Sequence edits to a minibinder modelled against a DUF7716 protein

The target was a DUF7716 domain-containing protein from Rhodobacterales.

Target sequence: MIDTTLGDIMENLDRFSWKDWVFIQIEEKISSSSRCLVIDTNEAELGSDNFTPLAAERLGMKEFLSIQDLQGVLKYLAHYQTNASTAAKCAAATYYFEYDAFMPSEMLNRAGFAGGSNS

Starting binder sequence: SSRRYWEILRELLEVGDDLANGRISREEAVRQMAELIRELVDAGFDEENVLRAVRLAARLLRRA

Predicted starting complex, target first:
Amino acid sequence: MIDTTLGDIMENLDRFSWKDWVFIQIEEKISSSSRCLVIDTNEAELGSDNFTPLAAERLGMKEFLSIQDLQGVLKYLAHYQTNASTAAKCAAATYYFEYDAFMPSEMLNRAGFAGGSNS
Amino acid sequence: SSRRYWEILRELLEVGDDLANGRISREEAVRQMAELIRELVDAGFDEENVLRAVRLAARLLRRA
């Protein structure tokens, strides 16, 4: 189990098992500083509902995405930006979480997340 | 058991990886994912958990 931020996860995806799940603490909005747990859900002790990992339950965290999901997000993003910022990576992950679809390239460009875009 | 829920989700991820790397066809991936989701239903997992698994399968199929 790894306790870190969404930004750290998105910058270091190759250090995590692709079968692990991310749990996230959602306050007002998801950002690169959002606290996360990366958990091997098949090995973790389960909480009171017998589904949620105990560590995530104790912190009031919600299921976010698997590491495999996040790897797919970055792979898609790389078609449009080879040097995407941490903020852009987190925004793409958040969009994928909310819409079950990749963030469109034009939305990334308009929001100023593009690597060549001045903001 | 409740642990079987996460085992099934992990198996869905494995099917998705097989599809993405060309080890199985899309038709075979859909068949395997459908069987895994049926297992959740047969085991008596609630609607919310079944829908979560269906959403994951759909994401995996769209990415491949």

All structures were computed rather than measured, and every verdict on binding is a prediction drawn from the modelled interface.

Trial 1. The paired edits E14G and F45Y came out about level with the starting design in the prediction. In the binder's first helix, E14 had formed a salt bridge with target K19, whereas glycine only grazed target W18. In a binder loop, Y45 rested more fully against target F51 than the phenylalanine had. Either both changes mattered little or a loss offset a gain. The starting design remained the parent.

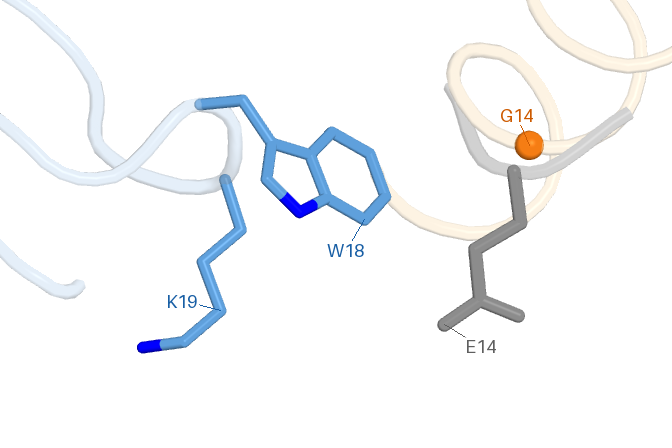
E14G near target W18 and K19, with the old side chain in gray, the new one in orange and target residues in blue. The close-ups each come from a single predicted structure, whose polar contacts are dashed; only those that persist from model to model count as bonds in the text.

Trial 2. N49R, in the binder's third helix, came out far ahead in the prediction. The asparagine had hardly reached target F51, but arginine lay against it, and binder R3 also gained contact with target N42. The long side chain may have covered the aromatic loop residue better, and its positive charge may have suited this acidic target. This design became the parent.

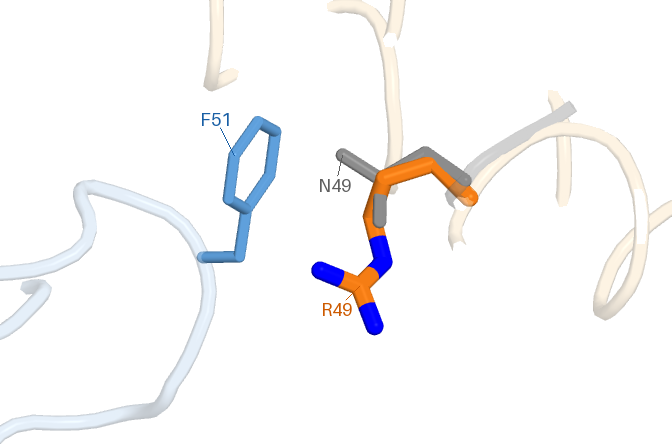
N49R beside target F51.

Trial 3. With L56K, also in the third helix, the design fell far behind the parent in the prediction. The leucine had sat against target W21. Lysine gave up that contact for hydrogen bonds to target S66 and Q68 and a salt bridge with D69, while binder R3 and R52 lost contacts. The new polar bonds probably could not repay the loss of hydrophobic cover on W21 and the cost of drawing a charge out of water. The edit was dropped.

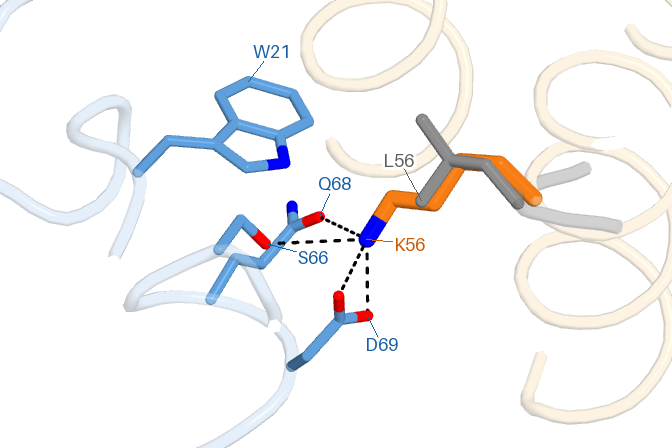
L56K with target W21, S66, Q68 and D69.

Trial 4. R49L came out behind in the prediction. Leucine still met target F51, so contact with that ring was evidently not enough to match arginine, whose reach or charge may have mattered. Elsewhere, binder R52 lost close contact with target E63, and binder R63 exchanged a hydrogen bond to the backbone of target Q68 for one to Y96. R49 was kept.

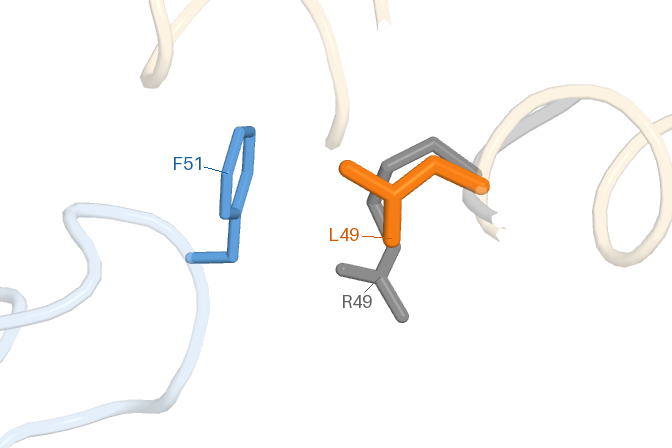
R49L beside target F51.

Trial 5. The prediction placed R10F, in the first helix, behind the parent. Arginine had formed a salt bridge with target D40 and a hydrogen bond to the backbone of target K19. Phenylalanine stayed against target K19 and N42 but could make neither bond. Those bonds appeared to be worth more than relieving the close approach of like charges between the arginine and K19. The parent was unchanged.

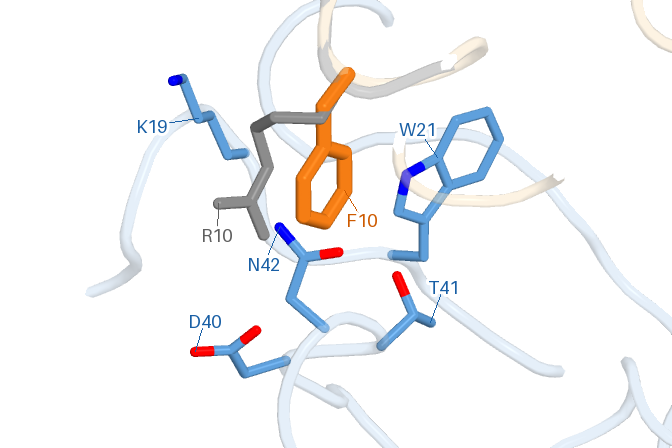
R10F with target K19, W21, D40, T41 and N42.

Trial 6. Together, R59E and R63H came out far behind in the prediction. In the third helix, R59 had formed salt bridges with target D69 and D100, while R63 had bonded to Q68 and D69. Glutamate met only target Y96, and histidine only F102. Placing a negative charge near the target's aspartates was a plausible cause, although the effects of the edits could not be separated. Neither was kept.

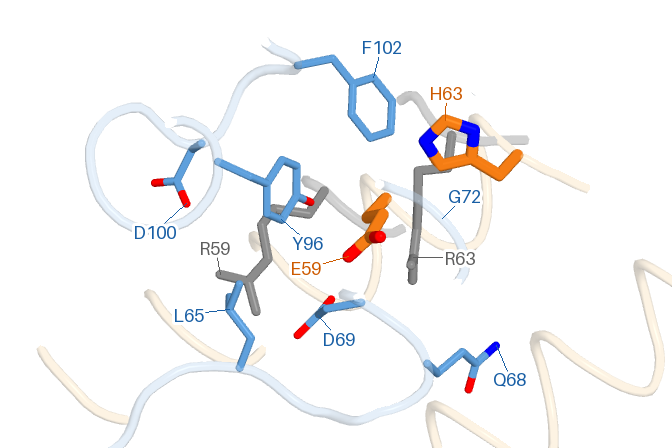
R59E and R63H with target Q68, D69, Y96, D100 and F102.

Trial 7. R3Y with Y5W, near the start of the first helix, finished behind the parent in the prediction. Tyrosine at position 3 retained contact with target L46 but lacked the arginine's hydrogen bonds to the backbone of target T41, N42 and A44. W5 lay against target F51, as Y5 had. Binder R63 also lost its salt bridge with target D69. The lost bonds or the added bulk may have contributed, and both edits were discarded.

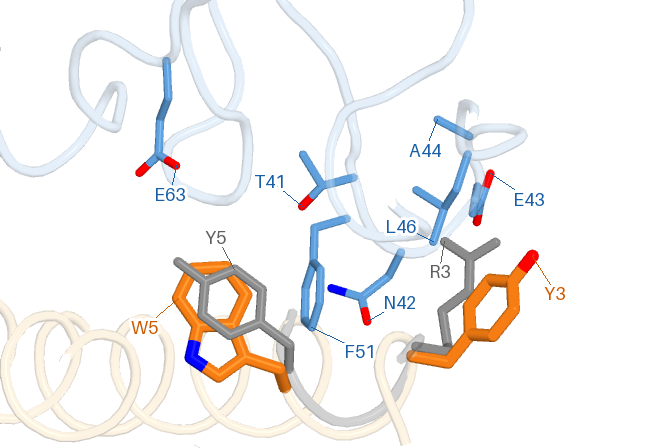
R3Y and Y5W with target T41, N42, A44, L46 and F51.

Trial 8. R63W on its own came out behind in the prediction. Near the binder's C-terminus, tryptophan spread over target G72, V73, Y96 and F102, but the arginine's bonds to target Q68 and D69 disappeared. The broader nonpolar contact apparently did not make up for them, suggesting a preference for polar bonding at this position. The edit was not carried forward.

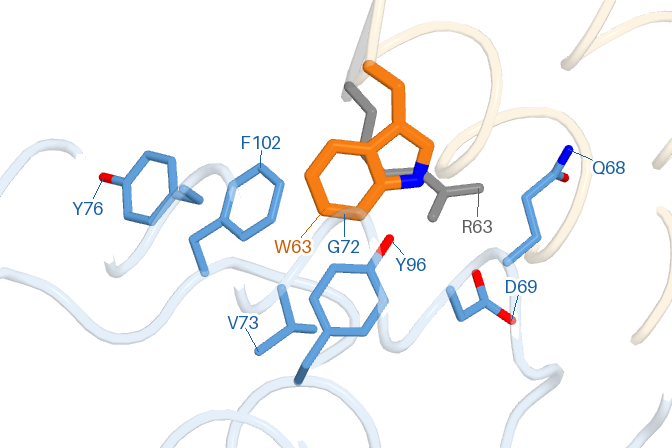
R63W with target Q68, D69, G72, V73, Y96 and F102.

Trial 9. L9R, in the first helix, moved the design ahead of the parent in the prediction. Arginine preserved the leucine's contact with target W21 and added a salt bridge with target E63, although a few contacts elsewhere were lost. The likely advantage was a side chain that could lie along the tryptophan while its charged tip reached an acid. Unlike lysine at position 56, it added a charge pair without leaving W21. This design became the parent.

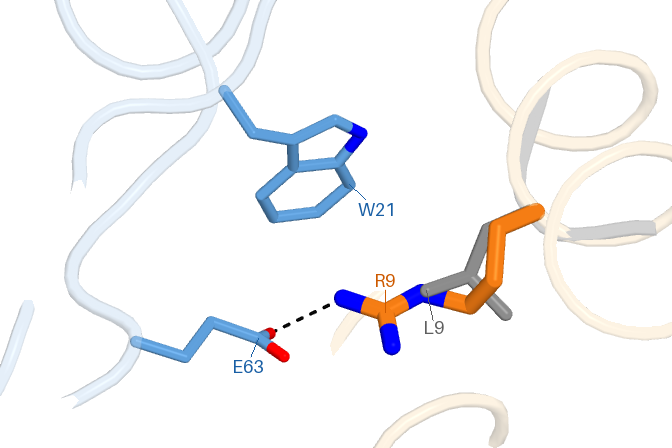
L9R with target W21 and E63.

Trial 10. The combination of R9E and L13Y came out far behind in the prediction. The model could not place the binder reliably, so the new contacts were unknown. In the parent, R9 had paired with target E63, and L13 had fitted among target K19, W21, S66 and Q68. Glutamate might have repelled E63, and tyrosine might have crowded its site, but neither explanation was tested alone. The parent was retained.

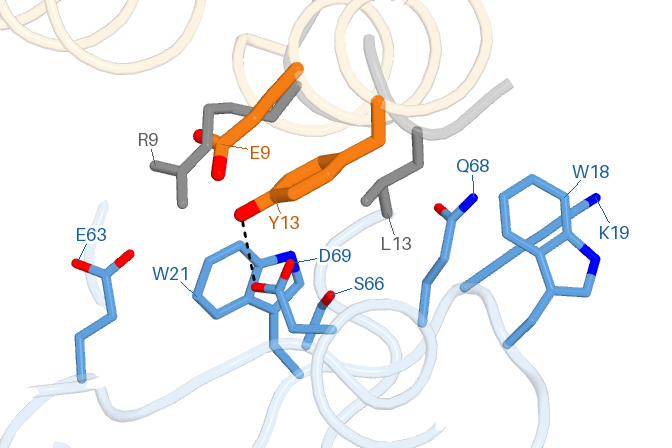
R9E and L13Y with target K19, W21, E63, S66 and Q68.

Trial 11. R49S left the design behind the parent in the prediction. Serine still touched target F51, while binder R63 shifted its contacts partly from target Q68 to D69 and Y96. These changes did not clearly explain the result. Arginine had now outperformed asparagine, leucine and serine at position 49, all shorter and uncharged, which was consistent with a role for length, charge or both. R49 stayed.

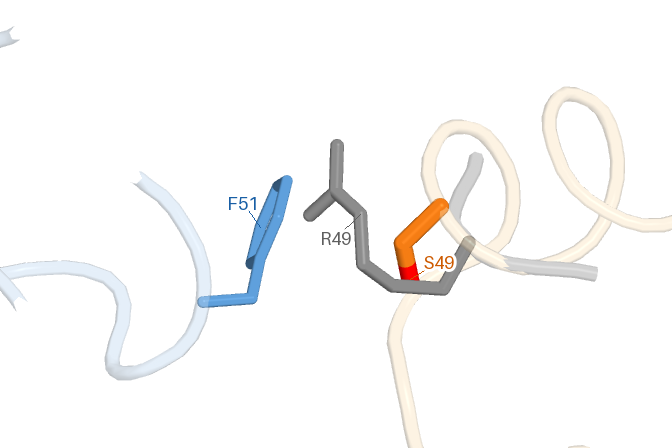
R49S beside target F51.

Trial 12. D17R and R63N together came out ahead in the prediction. In the first helix, R17 kept the aspartate's contact with target W18 and extended to Q68. N63 left target Q68 but stayed against F102 and formed hydrogen bonds to Y96 and the backbone of D100. Binder E14 gained contact with target W18, while binder R3 lost hydrogen bonds to the backbone of target T41 and A44. R17 may have taken over at Q68 as N63 found new polar partners, but neither edit could be credited alone. Both entered the new parent.

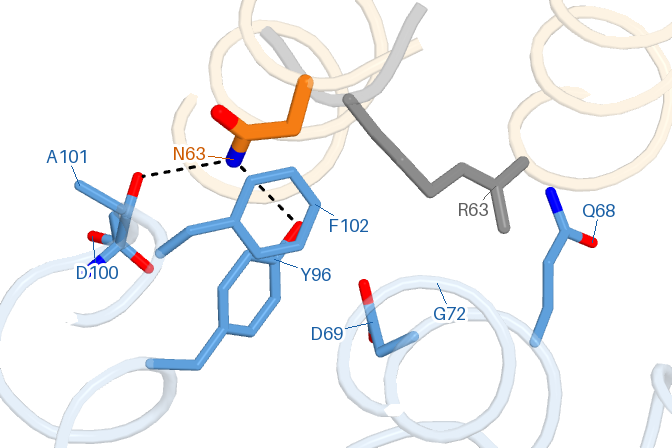
R63N with target Q68, Y96, D100 and F102.

Trial 13. For E7D, the prediction was roughly a tie with the parent. In the first helix, the glutamate had only brushed target N42, whereas aspartate formed a hydrogen bond to it, as did binder R10 and the backbone of binder W6. Such bonds may have gained little over the bonds to water that they replaced. The parent kept E7.

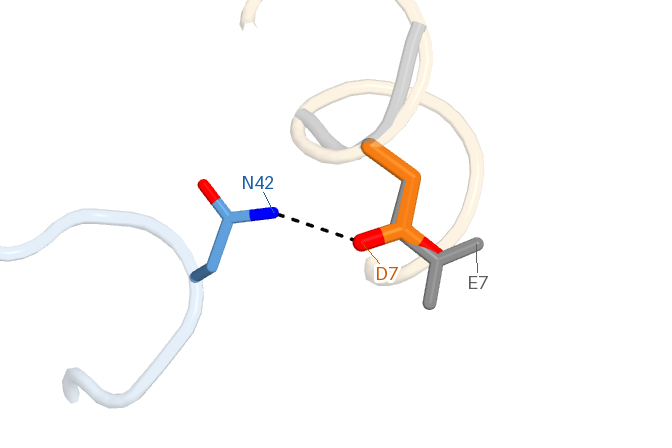
E7D beside target N42.

Trial 14. R9V combined with R10Q came out behind in the prediction. Valine still touched target W21, and glutamine lay against K19 and hydrogen-bonded to N42. However, the salt bridges with target E63 and D40 were gone, as was the bond to the K19 backbone. The result agreed with trials 5 and 9, which had favored arginine at each position separately. Both arginines were retained.

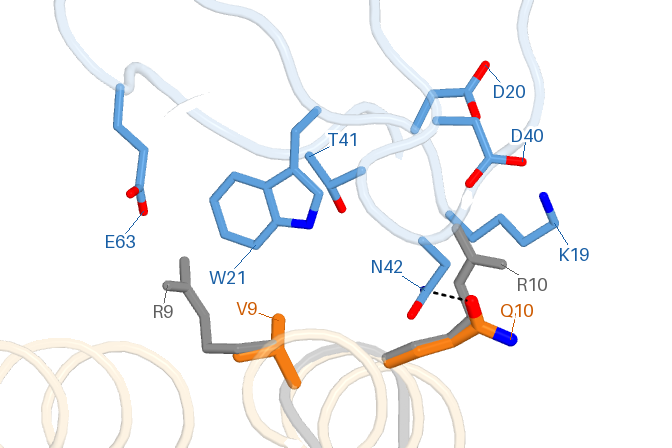
R9V and R10Q with target K19, W21, D40, N42 and E63.

Trial 15. The pair L13A and R55G trailed the parent in the prediction. Alanine kept the backbone hydrogen bond to target Q68 but lost the leucine's close fit against W18, W21, S66 and Q68. Glycine removed a salt bridge with target D100 and may also have loosened the binder's third helix. Either edit could have accounted for the decline, and neither was kept.

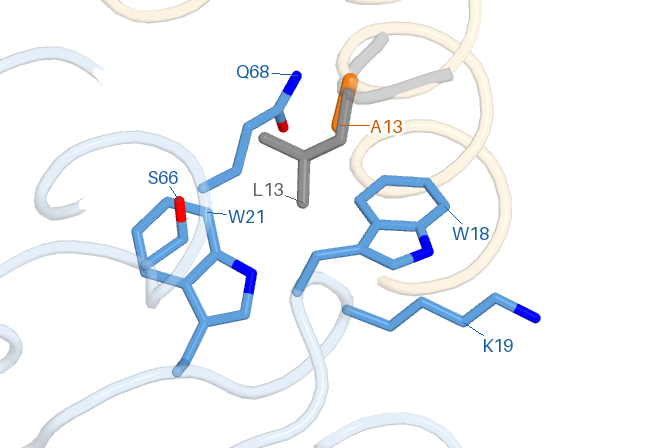
L13A with target W18, K19, W21, S66 and Q68.

Trial 16. A20M came out about even with the parent in the prediction. Neither residue at this first-helix position made lasting contact with the target, which probably explained the lack of effect. Binder N63 lost its hydrogen bond to the backbone of target D100 without evident cost. The parent stood.

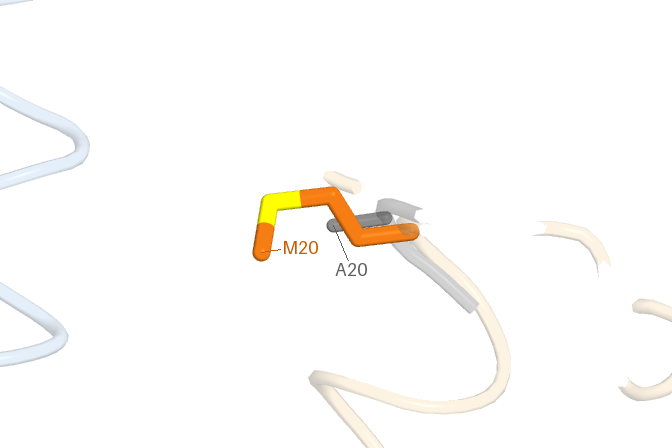
A20M, with no target residue near enough to be drawn.

The best design overall was that of trial 12, carrying L9R, D17R, N49R and R63N. It came out far ahead of the starting design in the prediction, and its interface was modelled with confidence.

Final binder sequence: SSRRYWEIRRELLEVGRDLANGRISREEAVRQMAELIRELVDAGFDEERVLRAVRLAARLLRNA

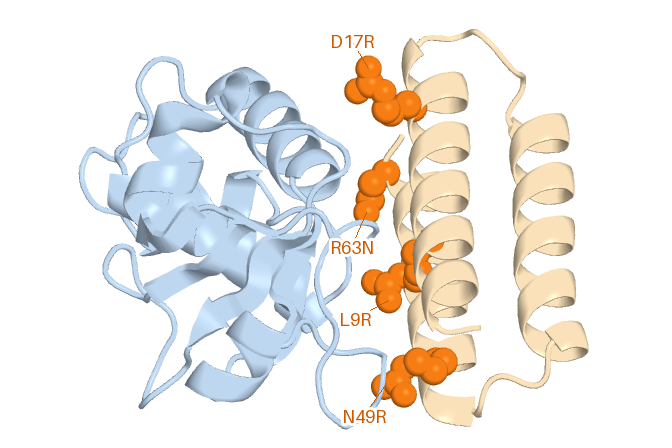
The final complex, with the target in pale blue, the binder in pale orange and side chains that differ from the start as orange spheres.

The predictions favored a binder that covered the target's aromatic residues and met the nearby acids with arginine. Binder W6, L13 and L56 provided hydrophobic cover for target W21, while binder Y5, F45 and R49 gathered around target F51. W6 was never edited, so its importance was inferred from contacts alone. Binder R9 and R52 paired with target E63, R10 with D40, R55 with D100, and R59 with D69 and D100. Single edits supported arginine at positions 9, 10 and 49 and leucine over lysine at 56, whereas R17 and the small polar N63 were favored only as a pair. Edits at positions 7 and 20 made little predicted difference.

The predictions argued against lysine at binder position 56, shorter neutral residues at 49, and aromatic replacements that sacrificed polar bonds at 10 or 63. On the weaker evidence of paired edits, they also disfavored acids at 9 or 59, a much larger or smaller residue at 13, glycine at 55 and added aromatic bulk at 3 and 5. Where the prediction favored an added positive charge, the side chain also maintained contact with an aromatic residue of the target.